# Covering a hydrophobic face of a Leptospira receiver domain

This site posed the problem of covering a broad, oily surface while satisfying the polar backbone groups running through it and the acidic side chains at its rim. It belongs to a response regulator receiver domain protein from Leptospira interrogans.

Target: MNFTNPSILIVDDEWLIAFNLQLSLQRLGYKIAGTARTADEALEMAERTNPDLILMDIRIEGELDGIQAAEKIQKKLDIPVIFMTAFADEETF

Starting minibinder: SLLKAIYRIYANNGELGIPFLELEFNIDTLMKVVKKDVKDPKIVREAEREFDEIKEELRKAKEEGDEEKIEEIKEKLLEVLKDIIEEDERA

The predicted pose of the binder on its target:
């Protein structure tokens, strides 16, 4: 048995993508710390919940994109960020 | 371990319904996780060399628009992660 079930914060502004990802990761035994839609929400939630991993969409709502959000979070917290891309966003143009 | 968790996410990408993650940005994160999770400095140095090679290969494949090569590089990354995990567990 894995002695830790990693806690994962999902950052994505698309509700359905975030929800489906949450369900999929929970099936694998991961804990979901929450979902956030903007850089500020992600930082606030990461501070409050201290997740083991952040899954970050490169495109998110607000002034900062996901790369900038990760930089902001990593200045204050030592939490690894793995970036993802939503294929639907790439296809919209 | 966290490294093992990330490996499972990548290895189950299609089953999880997760859009494929951009590998270039993530290789730096993977190296940070390796440095935190893996104790044997020989494995860490080997991983660093492997990740640097993969980053360069990915950069070139993206510049050339070689989508088949990009998929091969994704598979290579999975094998490197698997090897690191197995080596660490044996140590």
């Amino acid at each position: 048995m894995n002695f830790t079930n990693p806690s994962i914060l999902i950052v994505d502004d698309e509700w359905l993508i975030a929800f489906n990802l949450q369900l999929s990761l929970q099936r694998l035994g991961y804990k979901i710390a929450g979902t956030a839609r903007t850089a500020d929400e992600a930082l606030e939630m990461a501070e409050r919940t201290n997740p083991d991993l952040i899954l970050m969409d490169i495109r998110i709502e607000g002034e900062l994109d996901g790369i900038q959000a990760a930089e902001k979070i990593q200045k204050k917290l030592d939490i690894p960020v793995i970036f993802m891309t939503a294929f639907a966003d790439e296809e919209t143009f | 371990s966290l490294l093992k968790a990330i490996y499972r996410i990548y290895a189950n990408n299609g089953e999880l319904g997760i859009p494929f993650l951009e590998l270039e940005f993530n290789i730096d994160t993977l190296m940070k996780v390796v440095k935190k999770d893996v104790k044997d400095p020989k494995i860490v140095r080997e991983a660093e060399r492997e990740f640097d090679e993969i980053k360069e290969e990915l950069r070139k494949a993206k510049e050339e628009g070689d989508e088949e090569k990009i998929e091969e590089i994704k598979e290579k990354l999975l094998e490197v992660l698997k090897d690191i995990i197995e080596e660490d567990e044996r140590a």

The 91-residue binder laid its first helix near target Leu28 and Tyr30, its second along target Pro80 to Phe83, and the connecting loop across the surface between. All structures and binding effects here came from prediction, so they are plausible estimates rather than measurements.

## The binder's connecting loop

The first design changed loop residues Ile18 to Ala and Leu21 to Ile, leaving predicted affinity about the same. Ala18 lost the packing against target Leu21, and Ile21 kept target Met84 but not Ile82 or Phe83. The binder shifted and brought its Tyr10 onto target Ile82, perhaps compensating.

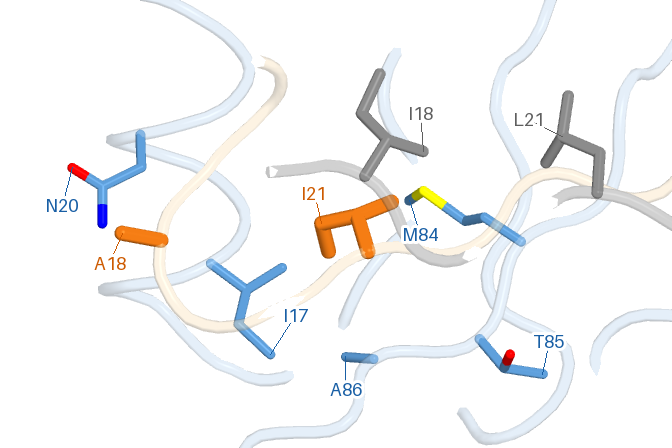
Leu21 to Ile and Ile18 to Ala near target Asn20 and Met84, with old side chains gray, new ones orange and target residues blue. Each close-up shows one of several predicted models, with close polar atoms joined by dashes; a bond that most other predictions lack is treated as absent in the text.

Leu21 to Ile with Asn26 to Lys, in the second helix, scored below the running best, with no reliable pose. Asn26 had hydrogen-bonded to the backbone of target Phe83. Since Ile21 had just been tolerated, the long, charged lysine was the likelier culprit.

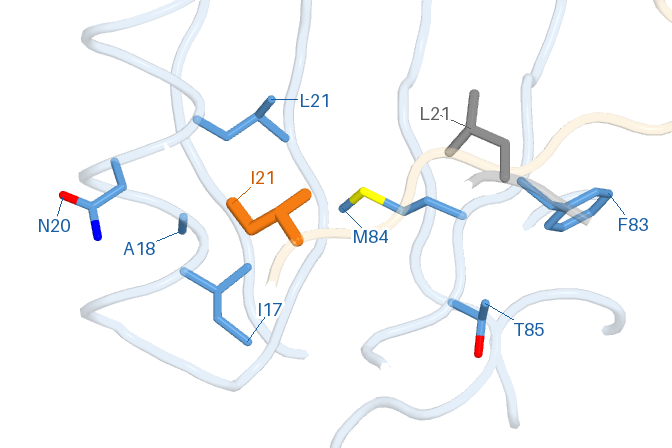
Leu21 to Ile, overlaid on the earlier pose, near target Phe83 and Met84.

Changing Leu2 to Tyr in the first helix and Phe20 to Trp in the loop brought a predicted loss. Leu2 had rested on target Pro80, while Phe20 only grazed target Thr85 and Phe87. Either larger ring may have fitted poorly, but the pose was too uncertain to tell.

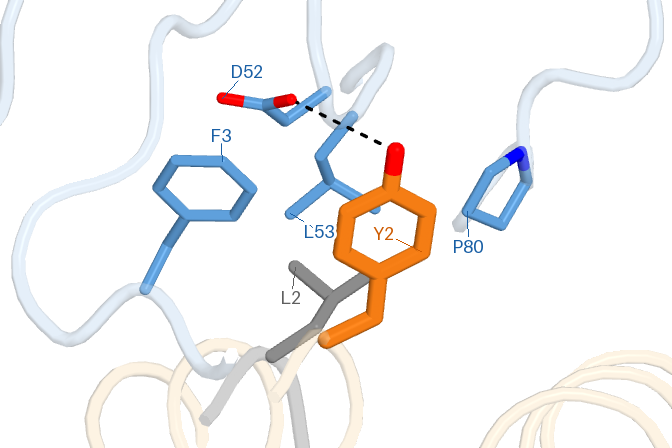
Leu2 to Tyr near target Leu53 and Pro80.

Predicted affinity decreased with Leu2 to Phe, Ile9 to Glu, Phe20 to Trp and Leu21 to Ala. No dependable pose emerged. Ile9, in the first helix, had packed against target Leu25, where a carboxylate would be costly to bury, and alanine offered little to replace Leu21.

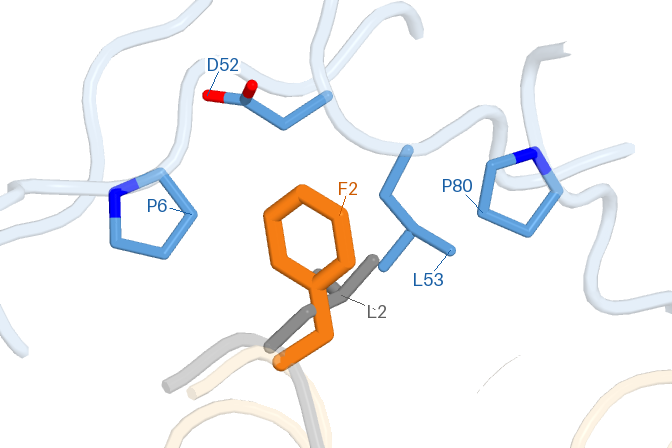
Leu2 to Phe, overlaid on the earlier pose, near target Pro6 and Pro80.

Ile18 to Leu with Phe20 to Ile scored level with the running best. Leu18 only brushed target Leu21, and Ile20 made a similarly faint contact with target Met84. Neither original loop side chain seemed essential.

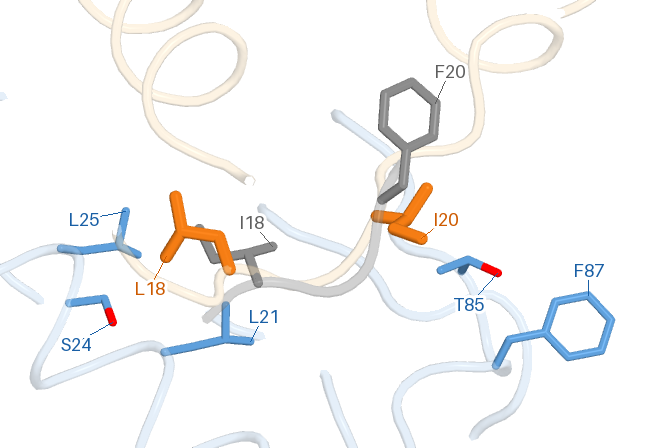
Ile18 to Leu and Phe20 to Ile near target Leu21, Thr85 and Phe87.

## The helices flanking the loop

Leu2 to Met, Leu16 to Lys, Glu22 to Asn and Lys36 to Asn together gave a predicted loss. In the loop, Leu16 had lain against target Ser24 and Leu28, and Glu22 against target Ile58. Asparagine could not replace the salt bridge from Lys36, in the second helix, to target Asp78, though without a credible pose the cause stayed open.

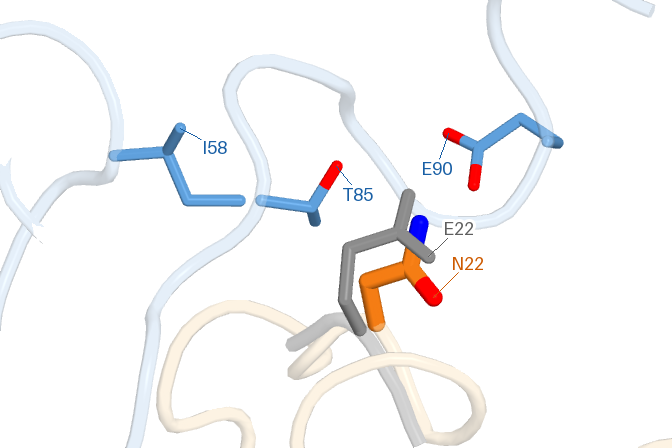
Glu22 to Asn near target Ile58 and Thr85.

Ser1 to Thr, Ala5 to Lys, Arg8 to Ser and Lys36 to Tyr scored far below the running best, again with no settled pose. Ser1 had made no stable contact, but in the first helix Ala5 had touched target Tyr30 and Arg8 had bonded to the backbone of target Leu28. Disturbing these along with the Lys36 salt bridge may have loosened both helices.

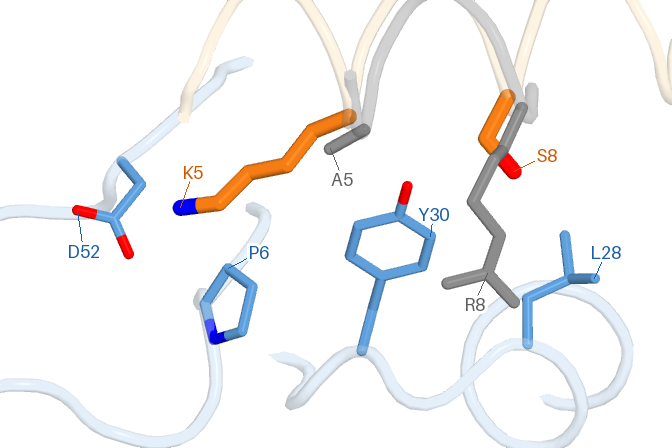
Ala5 to Lys and Arg8 to Ser near target Leu28 and Tyr30.

With Arg8 to His and Leu16 to Gln, predicted affinity increased, and this became the running best. His8 traded the bond to target Leu28 for a hydrogen bond to target Tyr30, while Gln16 gave up the leucine's contacts. The compact imidazole may have suited the tyrosine, although the changes were not separated.

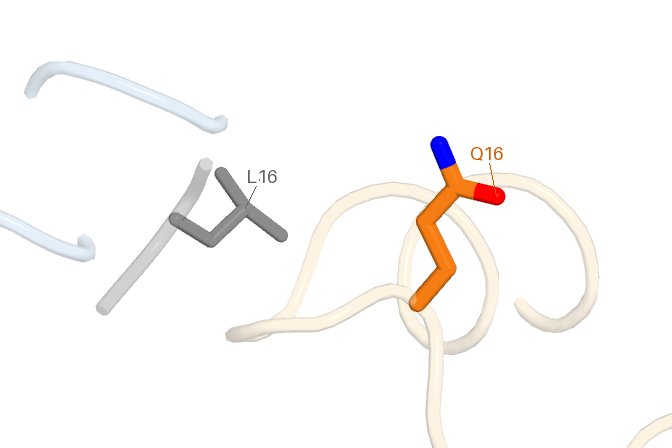
Leu16 to Gln, with no target residue close enough to draw.

Two loop changes, Asn13 to Arg and Phe20 to Leu, made no real predicted difference. Arg13 lost a faint contact with target Phe87. In a shifted pose Leu20 reached target Leu55, a sensible hydrophobic pairing that brought no net benefit.

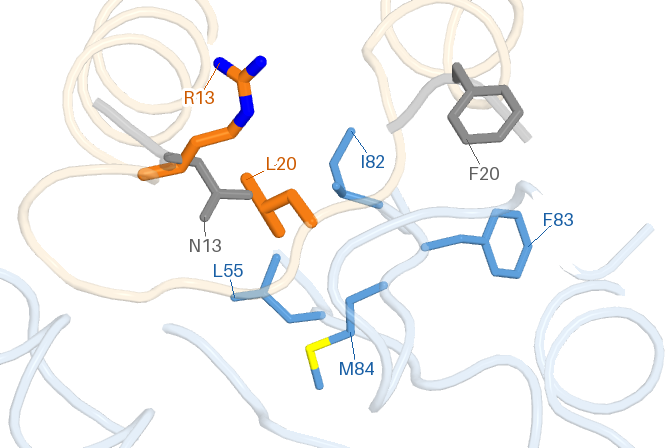
Phe20 to Leu and Asn13 to Arg near target Leu55 and Met84.

## The second helix and the target strand

Asn13 to Gln, Glu22 to Met, Phe25 to Arg and Ile70 to Val yielded a predicted gain, and all were carried forward. Gln13, Met22 and the fourth helix's Val70 made no steady target contact. Arg25, in the second helix, kept the packing on target Phe83 and added a salt bridge to target Glu71 and a hydrogen bond to target Gln74. A hydrocarbon stem with a charged tip plausibly suited this boundary between oily and polar surface.

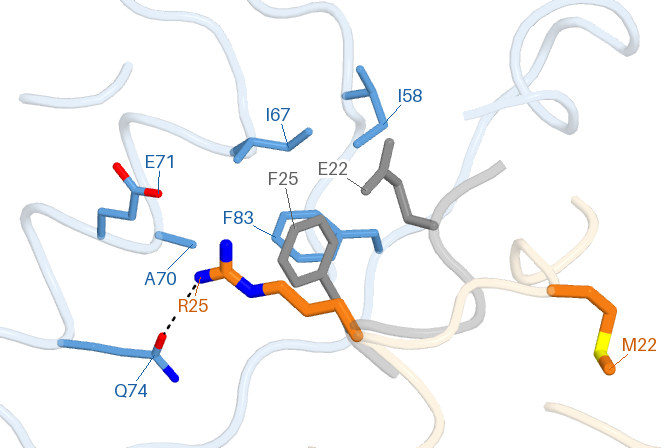
Phe25 to Arg and Glu22 to Met near target Glu71, Gln74 and Phe83.

Arg25 to Phe, Asn26 to Gln, Thr29 to Val and Asp37 to Glu, all in the second helix, scored below the running best. Phe25 lost the arginine's polar bonds, and Val29 lost the threonine's bond to the backbone of target Val81. Gln26 bonded to both that backbone and target Phe83, while position 37 stayed out of contact. The shifted pose also pulled binder Leu21 off several partners, so blame was hard to assign.

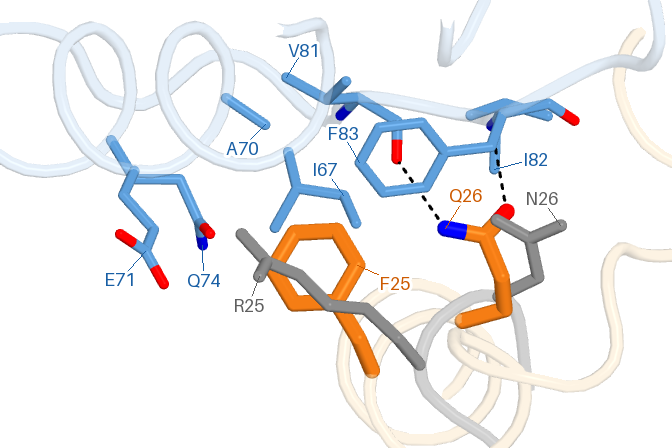
Arg25 to Phe and Asn26 to Gln near target Glu71, Val81 and Phe83.

Predicted affinity held steady with Leu23 to Ser, in the loop, and Thr29 to Val. Ser23 touched target Phe93 instead of Phe83. Val29, similar in shape to threonine, packed on target Pro80 and Val81 without the hydrogen bond. The Arg25 salt bridge also disappeared, suggesting neither polar link was indispensable.

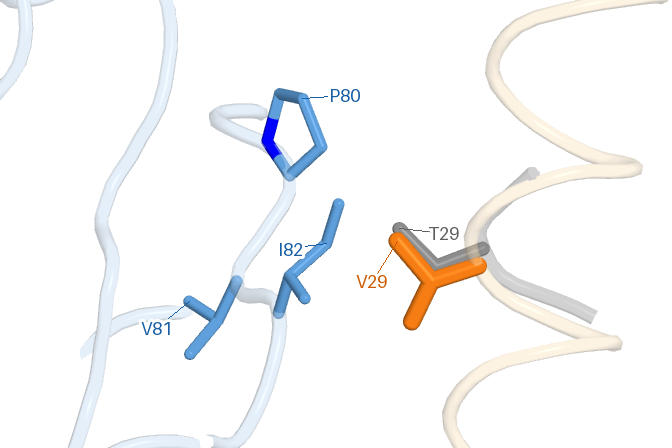
Thr29 to Val near target Pro80, Val81 and Ile82.

## The first helix and the loop

Ala5 to Leu with Leu21 to Asp gave neither a predicted gain nor a loss. Leu5 extended beyond target Tyr30 to Pro6, Ile8 and Leu53. Asp21 abandoned target Ile58, Phe83, Met84 and Thr85, poor surroundings for a charge, and the binder shifted. The two effects may have cancelled.

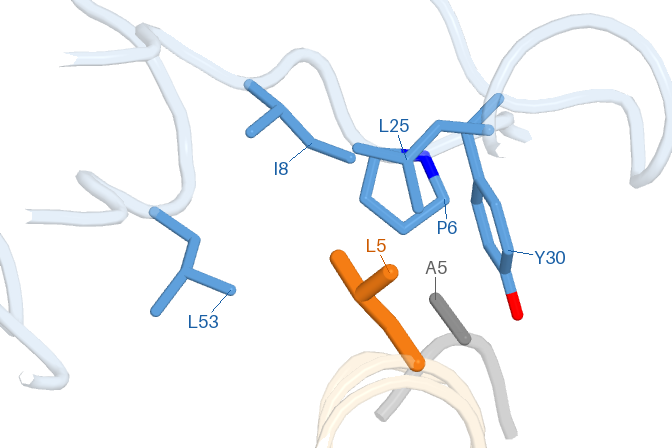
Ala5 to Leu near target Pro6, Ile8, Tyr30 and Leu53.

A large predicted loss followed Leu2 to Phe and Lys62 to Phe, the latter in the third helix. Phe2 exchanged target Leu53 for Phe3, and Phe62 replaced a hydrogen bond to the backbone of target Phe93 with packing. Binder His8 lost its hydrogen bond and Lys36 its salt bridge, so the added rings may have cost polar contacts elsewhere.

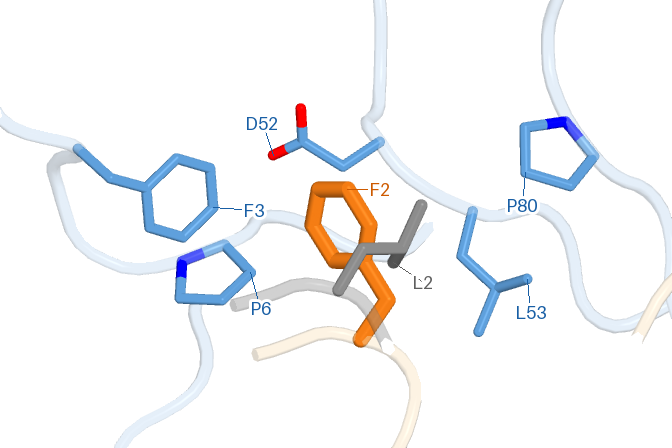
Leu2 to Phe near target Phe3, Pro6 and Asp52.

Leu21 to Gly and Lys36 to Ala decreased predicted affinity. Both positions lost their contacts, removing loop packing and the salt bridge to target Asp78. Binder Met22 moved onto target Ile58 and Phe83, apparently without making up the difference.

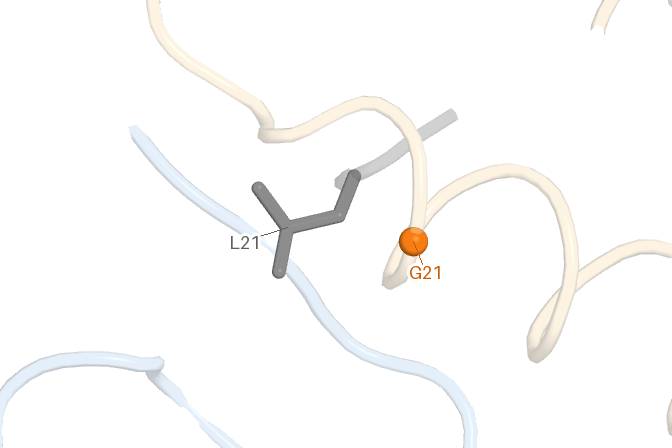
Leu21 to Gly, with no target residue close enough to draw.

Ala5 to Leu with Asn12 to Met scored above the running best and replaced it. Leu5 again reached target Pro6, Ile8, Tyr30 and Leu53. Where Asn12 had made no steady contact, Met12 lay across target Ser24, Leu25 and Leu28. Two turns apart on the first helix, these side chains probably helped by covering more hydrophobic surface, though neither was tested alone.

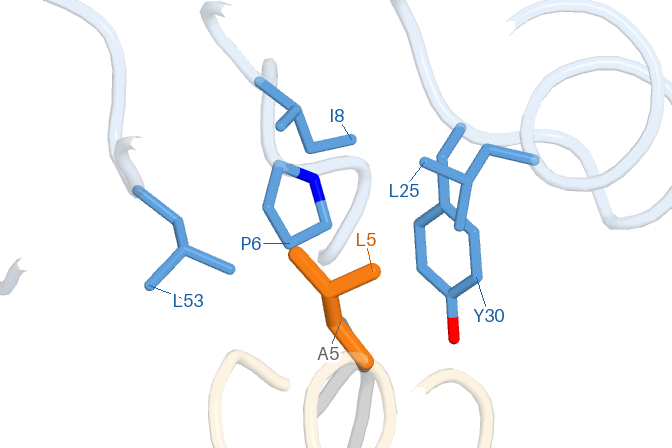
Ala5 to Leu near target Ile8, Leu25, Tyr30 and Leu53.

## Around the target's Phe83

Predicted affinity decreased sharply with Asn26 to Gln and Lys62 to Ile. The local contacts explained little: Gln26 kept the asparagine's packing and backbone bond, and Lys62 had only skimmed target Ala88 and Glu91. The pose shifted, however, breaking a backbone bond between binder Phe20 and target Thr85, possibly because of the longer amide.

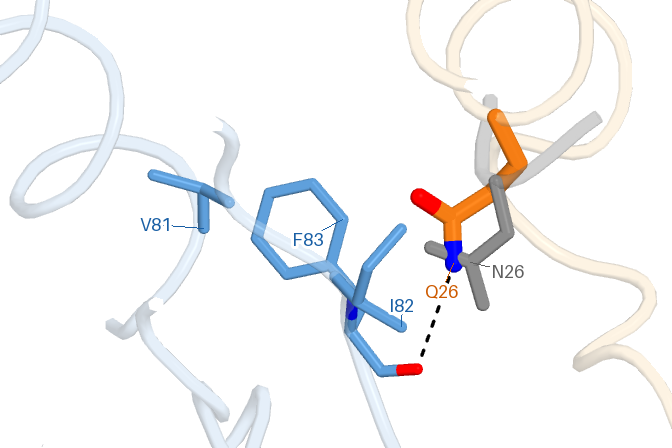
Asn26 to Gln near target Val81, Ile82 and Phe83.

Leu2 to Ala, Phe20 to Met, Leu23 to Tyr and Asn26 to Asp produced a large predicted loss. Ala2 shed already faint contacts, Met20 lost target Thr85 and Ala88, and Tyr23 added target Ile58. Asp26 retained the bond to target Phe83 but left Ile82, and its charge may have been unwelcome there. In the shifted pose, binder His8 and Met12 also lost packing.

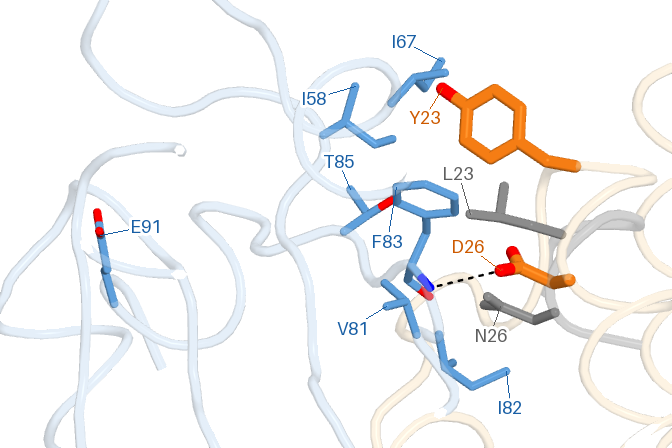
Asn26 to Asp and Leu23 to Tyr near target Ile58, Ile82 and Phe83.

## The assembled interface

The best design overall carried Ala5 to Leu, Arg8 to His, Asn12 to Met, Asn13 to Gln, Leu16 to Gln, Glu22 to Met, Phe25 to Arg and Ile70 to Val. It scored far above the start, with a confidently predicted interface.

Final sequence: SLLKLIYHIYAMQGEQGIPFLMLERNIDTLMKVVKKDVKDPKIVREAEREFDEIKEELRKAKEEGDEEKVEEIKEKLLEVLKDIIEEDERA

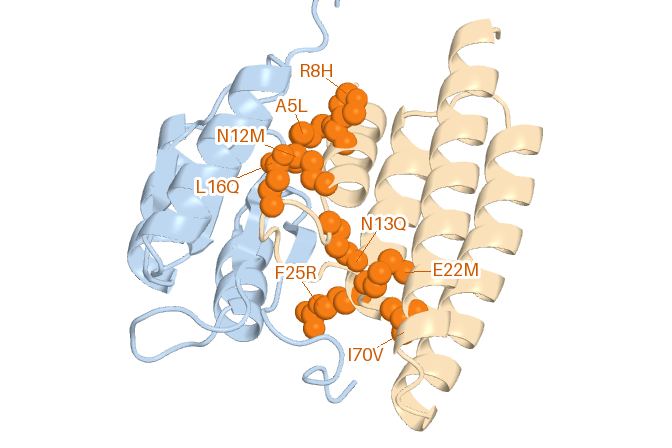
The final complex, with the target pale blue, the binder pale orange and changed side chains as orange spheres.

On the binder's first helix, the predictions favored a hydrophobic ridge of Leu5, Ile9 and Met12, with His8 packing on and bonding to target Tyr30. On the second, they favored the short, neutral amide of Asn26 against the backbone of target Phe83, threonine or valine at 29, Val33 on target Pro80, and Lys36 facing target Asp78. Arg25 packed on target Phe83, although its salt bridge did not persist in the final model. The loop was more forgiving, with Phe20, Leu21 and Leu23 covering the target from Phe83 to Ala88.

The predictions argued against aromatic rings at binder position 2, tryptophan at 20, and replacing Asn26, Lys36 or Lys62. Each such change came with a predicted loss, though always alongside other changes.